The starting design is a helical minibinder of 76 residues, and its position on the target cannot be predicted with confidence. That target is the archaeal UPF0248 protein AKJ48_03970. Every structure and outcome here comes from comparing computed models, and none is measured.

Target sequence: MGPRDILNKLKWHPDFSLKGAKITIIHRGAPDDKRVIKGEDITEIGSGFMHVGTGLEKVEIPYHRVLKVETPEKVIWERR

Starting binder sequence: QPTLEEEELTDEHWARIDARFDAFEDEYMAEQEKIAAGFSPELRQAFIIAADIVFYPINKAMTKEMLREFGEEEAQ

What happens when we change the binder's phenylalanine 55 to serine, in its second helix? Predicted affinity increases greatly. The binder now takes a defined position, with Ser55 hydrogen bonding to the target's Arg65. A small hydroxyl group plausibly suits this charged neighbor where a bulky ring gets in the way, although the uncertain starting pose limits the comparison. Ser55 is carried forward.

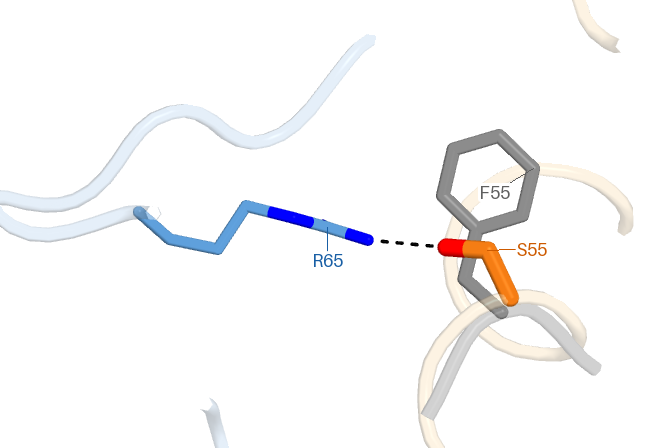
Phenylalanine 55 to serine, with the old binder laid onto the new pose, the old side chain gray, the new one orange and the target's Arg65 blue. Dashes in these pictures mark polar contacts in a single prediction; the text counts only contacts that most of the models share.

On the same helix, how does isoleucine 49 to serine fare? It increases predicted affinity. Ile49 rests against the target's Gly29, whereas Ser49 hydrogen bonds to the target's His27 through both backbone and side chain. This loop seems to prefer a small polar partner to a larger hydrocarbon, and the replacement joins the best design so far.

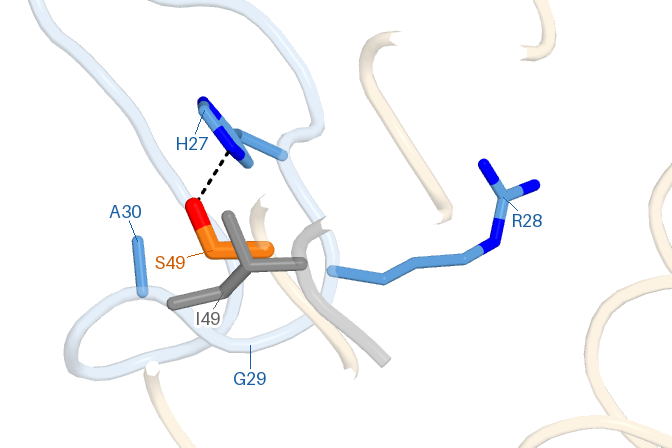
Isoleucine 49 to serine, beside the target's His27, Arg28, Gly29 and Ala30.

What follows from changing tyrosine 56 to histidine, also in the second helix? Predicted affinity decreases. Tyr56 lies against the target's Ile61, Pro62 and Arg65, but histidine keeps only Ile61, perhaps because its more polar ring suits this largely hydrophobic patch poorly. Elsewhere, the target's Arg28 trades salt bridges with the binder's Glu25 and Asp52 for a bridge with Asp26, and the binder's Asn59 leaves the target's Phe49. Tyrosine stays.

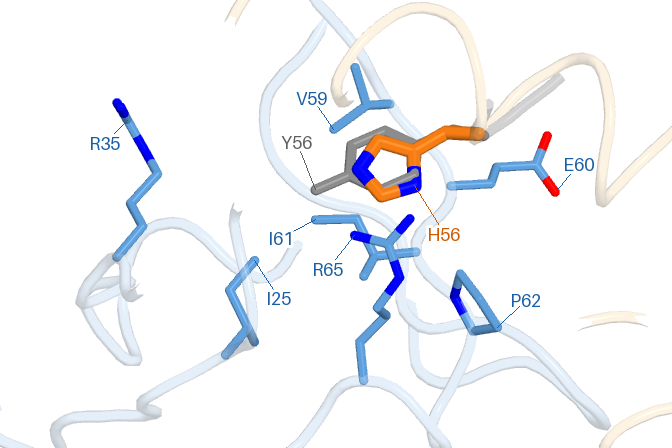
Tyrosine 56 to histidine, among target residues including Ile61, Pro62 and Arg65.

And if the second helix takes a charge, with isoleucine 48 to glutamate? The result is a large decrease in predicted affinity. Ile48 sits against the target's Arg28 and Gly29, while glutamate finds no lasting partner. The binder shifts, and its Trp14, Asp18 and Phe21 lose the target's Gly48, His64 and Pro62, respectively. New contacts form near the binder's N-terminus, but its Glu7 ends up near the like-charged Asp5 of the target. Ile48 appears to help hold the pose and is kept.

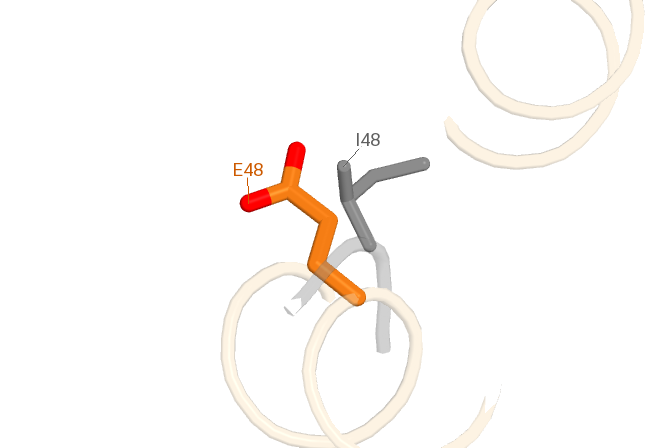
Isoleucine 48 to glutamate, with the old binder laid onto the new pose.

What comes of pairing methionine 29 to phenylalanine, in the first helix, with glutamine 45 to arginine, in the second? Together they increase predicted affinity. Phe29 lies against the target's Arg28, as methionine does, while the binder's Asp52 stops packing there. Gln45 grazes the target's Gly29 and Pro31, and Arg45 only Gly29. An aromatic face can pair well with arginine, but this trial cannot divide the credit. Both replacements are carried forward.

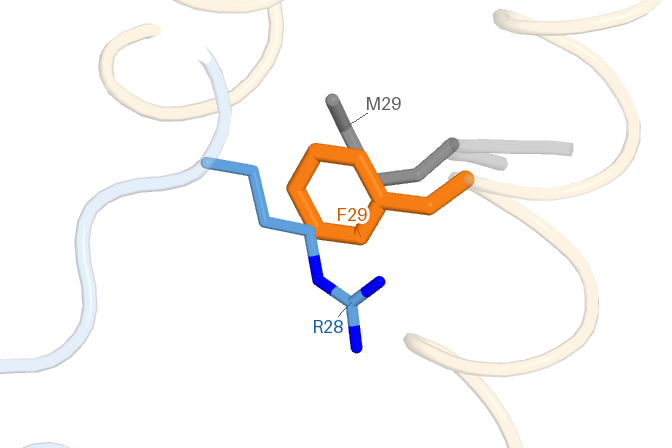
Methionine 29 to phenylalanine, next to the target's Arg28.

What does a larger ring do, with tyrosine 56 to tryptophan? Predicted affinity is about the same. Tryptophan keeps tyrosine's current contacts with the target's Val59, Ile61 and Pro62 but gives up Arg65. The binder's Ser49 and Asp52 gain contact with the target's Arg28, while the binder's Phe21 leaves Pro62. These gains and losses may cancel, and Tyr56 remains.

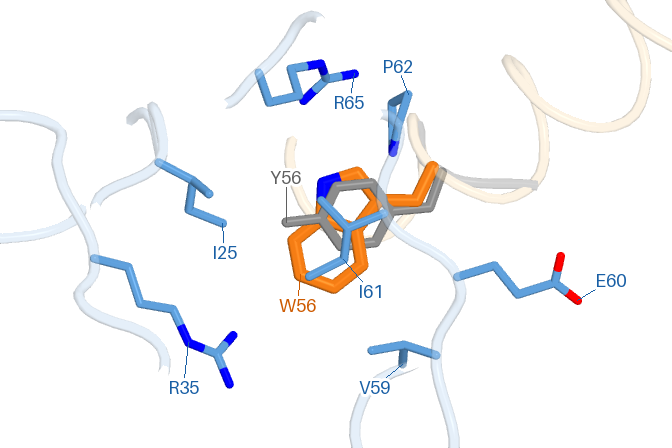
Tyrosine 56 to tryptophan, with target residues including Val59, Ile61, Pro62 and Arg65.

A turn further along, what is the effect of asparagine 59 to isoleucine? This replacement decreases predicted affinity and is dropped. Either side chain touches the target's Phe49 and Pro62, but only asparagine hydrogen bonds to its Arg65. Losing that bond probably costs more than the added hydrophobic surface returns, even with the binder's Glu6 now reaching Phe49.

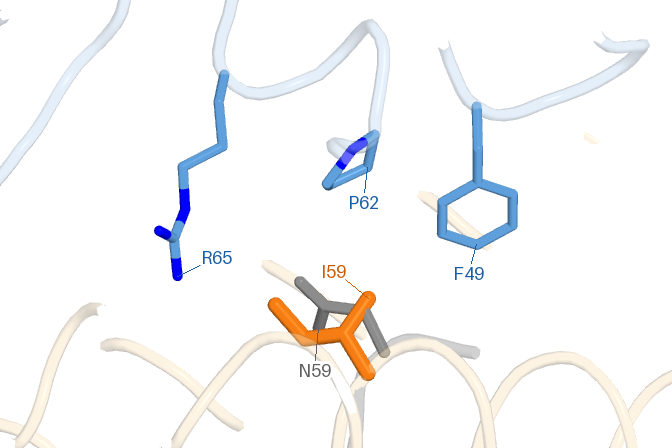
Asparagine 59 to isoleucine, facing the target's Phe49, Pro62 and Arg65.

What if a ring is removed altogether, with tyrosine 56 to valine? Predicted affinity holds roughly steady. Valine reaches the target's Ile61 and Arg65 but not Val59 or Pro62, and the binder's Glu6, Ser55 and Lys60 pick up contacts that may compensate. Set beside histidine, this suggests that hydrophobic character matters more here than a ring does. The best design so far is unchanged.

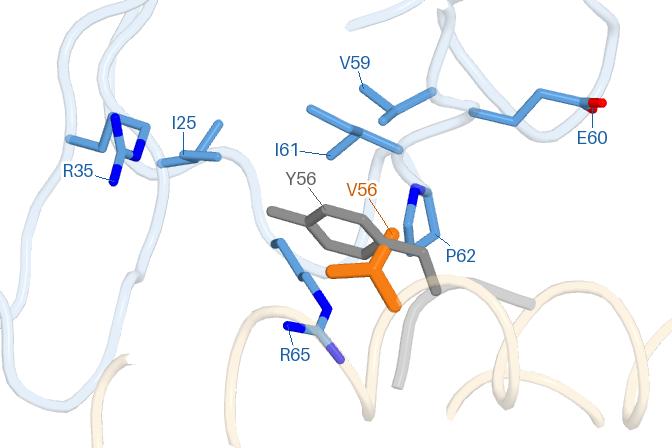
Tyrosine 56 to valine, near target residues including Val59, Ile61, Pro62 and Arg65.

Over on the first helix, how does alanine 30 to lysine compare? There is essentially no change in predicted affinity. Neither residue makes a persistent contact with the target, which likely explains the indifference, although a backbone hydrogen bond appears between the binder's Ser49 and the target's Arg28. Alanine is retained.

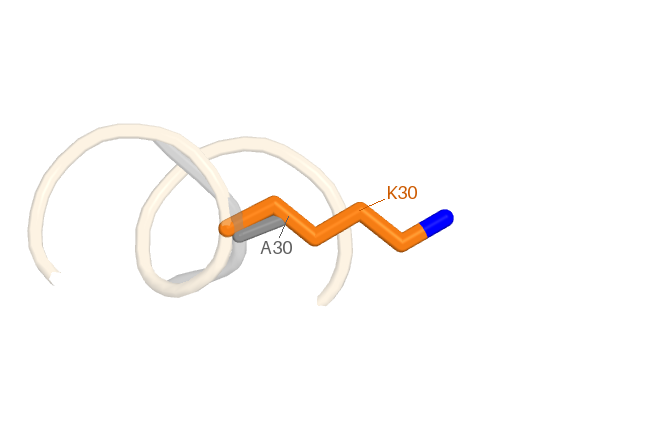
Alanine 30 to lysine, with no target residue close enough to be drawn.

What about exchanging one positive side chain for another, arginine 45 to lysine? Predicted affinity stays about level. Each only brushes the target's Gly29, so this position at the rim of the interface seems to have little means of telling them apart. Arg45 stays.

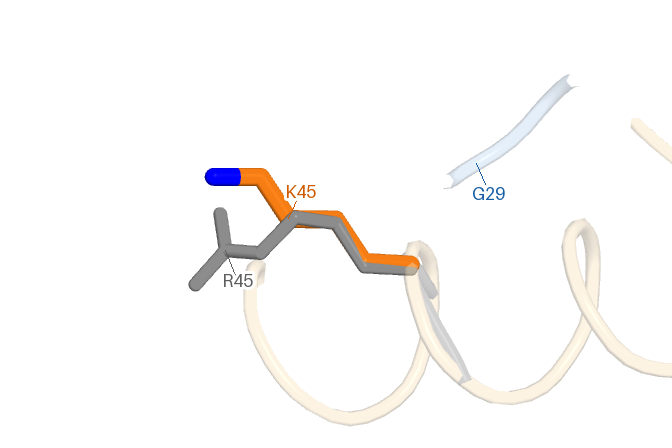
Arginine 45 to lysine, near the target's Gly29.

How does the design respond to glutamate 25 to isoleucine, in the first helix? Predicted affinity decreases sharply. Glu25 hydrogen bonds to the target's His64 and forms a salt bridge with its Arg65, whereas isoleucine merely skims its Arg28. The binder's Phe21 also leaves the target's Pro62, and the binder's Asn59 loses its bond to Arg65. A branched hydrophobic group may unsettle this polar neighborhood, and it is not kept.

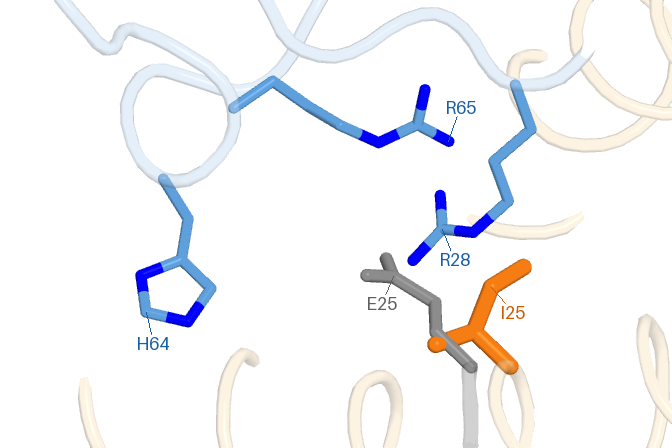
Glutamate 25 to isoleucine, with the target's Arg28, His64 and Arg65.

What happens when two second-helix residues each gain a carbon, serine 49 to threonine and aspartate 52 to glutamate? The pair decreases predicted affinity. Thr49 bonds to the backbone of the target's Arg28, giving up serine's hydrogen bonds to His27 and its contact with Gly29. Glu52 keeps aspartate's contacts with the target's His27, Arg28 backbone and Arg65, and adds packing and a salt bridge with Arg28. The binder's Phe21 and Tyr56 lose some packing. The missing His27 bonds may outweigh the new bridge, but neither replacement is tested alone, and both are dropped.

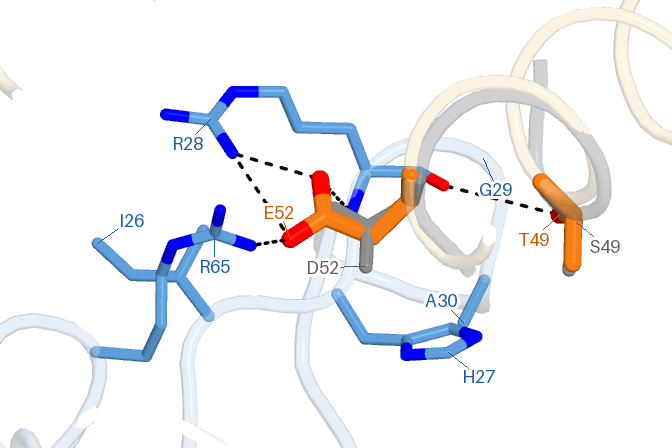
Serine 49 to threonine and aspartate 52 to glutamate, beside the target's Ile26 through Ala30 and Arg65.

What does removing a hydroxyl do, in tyrosine 56 to phenylalanine? It leaves predicted affinity much as it is. The ring still covers the target's Ile61, Pro62 and Arg65, losing only Val59. The hydroxyl therefore looks dispensable, in keeping with a mainly hydrophobic role, though the best design so far retains tyrosine.

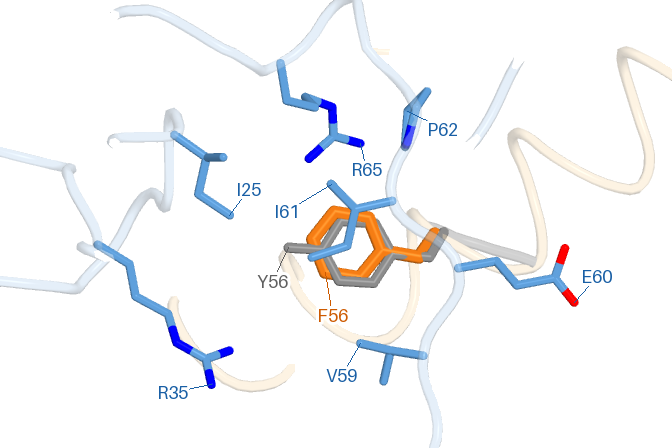
Tyrosine 56 to phenylalanine, among target residues including Val59, Ile61, Pro62 and Arg65.

Where does glutamate 25 to serine leave the design? Predicted affinity is nearly unchanged. Serine gives up the bonds to the target's His64 and Arg65 and only grazes its Arg28, just as isoleucine does, so losing those bonds cannot by itself explain isoleucine's result. The difference may be that small, polar serine leaves the contacts of the binder's Phe21 and Asn59 intact. Glu25 remains.

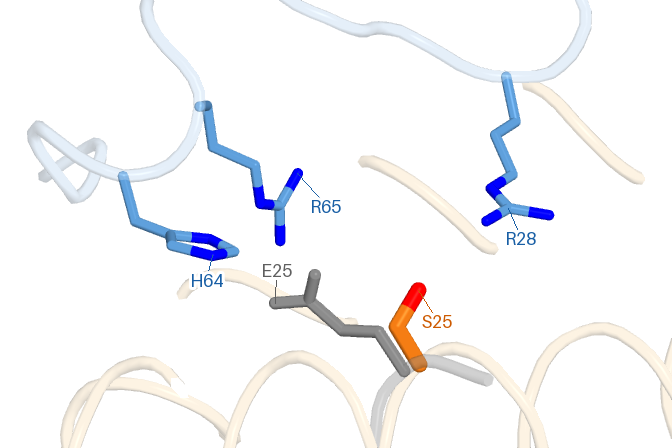
Glutamate 25 to serine, with the target's Arg28, His64 and Arg65.

How do phenylalanine 29 to glutamate and aspartate 52 to histidine fare together? Predicted affinity decreases greatly. Glu29 stays against the target's Arg28 and forms a salt bridge with it, a bridge the binder's Glu33 also gains. His52 contacts the target's Ile26, His27 and Arg65, but it loses aspartate's bond to the Arg28 backbone and replaces the Arg65 salt bridge with a hydrogen bond. The lost charge at 52, the lost ring at 29 or both could be responsible. Neither replacement is adopted.

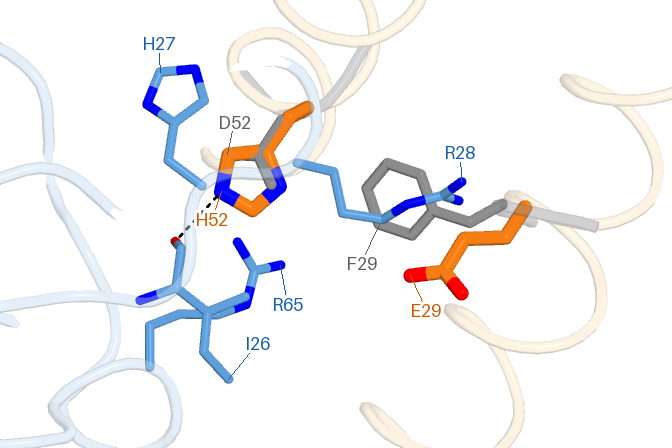
Phenylalanine 29 to glutamate and aspartate 52 to histidine, with the target's Ile26, His27, Arg28 and Arg65.

What does adding a hydroxyl do, in phenylalanine 29 to tyrosine? A decrease in predicted affinity follows. Both rings lie against the target's Arg28, but the binder's Asp52 now leans on that arginine instead of hydrogen bonding to its backbone. The hydroxyl may disturb how the loop is seated, though the contacts at position 29 itself do not explain the result. Phe29 is kept.

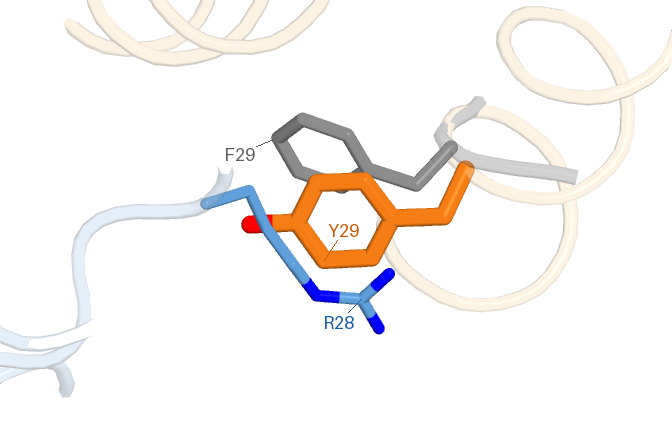
Phenylalanine 29 to tyrosine, next to the target's Arg28.

What results from combining glutamate 25 to asparagine with phenylalanine 29 to tryptophan? Predicted affinity decreases by a wide margin. Asn25 makes only glancing contact with the target's His64 and has no bridge to its Arg65, while Trp29 stays on its Arg28. The binder's Asp22, Asp52 and Asn59 lose their hydrogen bonds to His64, the Arg28 backbone and Arg65, respectively. Since serine is tolerated at 25, this wider disruption is a likelier cause than the missing glutamate, but it cannot be assigned to either replacement. Both are set aside.

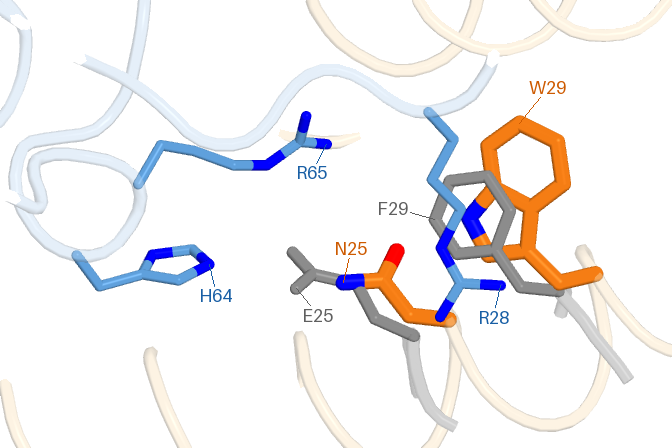
Glutamate 25 to asparagine and phenylalanine 29 to tryptophan, with the target's Arg28, His64 and Arg65.

The best design overall carries phenylalanine 55 to serine, isoleucine 49 to serine, methionine 29 to phenylalanine and glutamine 45 to arginine. Its predicted affinity is far higher than that of the start, and its interface is modelled with confidence.

Final binder sequence: QPTLEEEELTDEHWARIDARFDAFEDEYFAEQEKIAAGFSPELRRAFISAADIVSYPINKAMTKEMLREFGEEEAQ

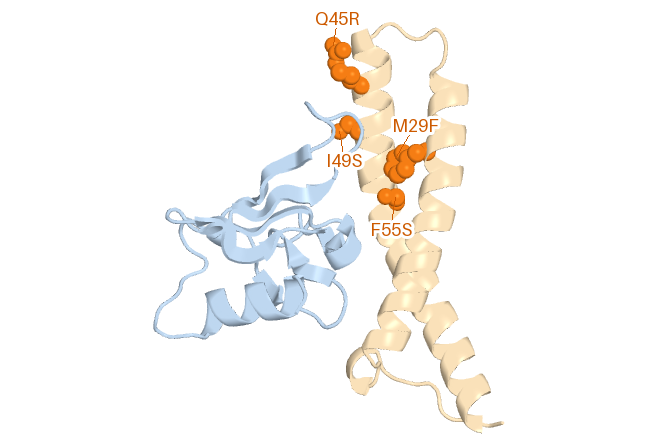
The whole final complex, with the target pale blue, the binder pale orange and the side chains that differ from the start as orange spheres.

The predictions favor a binder that holds the target's loop from His27 to Gly29 while surrounding its Arg65 with polar groups. At the loop, that means hydrophobic Ile48, small hydrogen-bonding Ser49 and Phe29, whose plain ring does better than tyrosine's. Around Arg65, it means serine at binder position 55 and asparagine at 59, with Asp52 linking that arginine to the loop. Position 56 needs hydrophobic surface for the patch around the target's Ile61, and tyrosine, phenylalanine, tryptophan and valine serve about equally. Position 25 accepts glutamate or serine, and positions 30 and 45 tolerate lysine. The binder's Trp14, Asp18, Phe21, Asp22, Ile53, Lys60 and Thr63 complete the modelled interface, but their preferences are untested.

The predictions argue against glutamate at binder position 48, phenylalanine at 55, histidine at 56 and isoleucine at 25, 49 or 59. Larger residues at 52, and glutamate or tryptophan at 29, are also suspect, though they appear only in paired replacements. Extra salt bridges to the target's Arg28 are a poor guide, since every variant that gains one loses other contacts and has lower predicted affinity.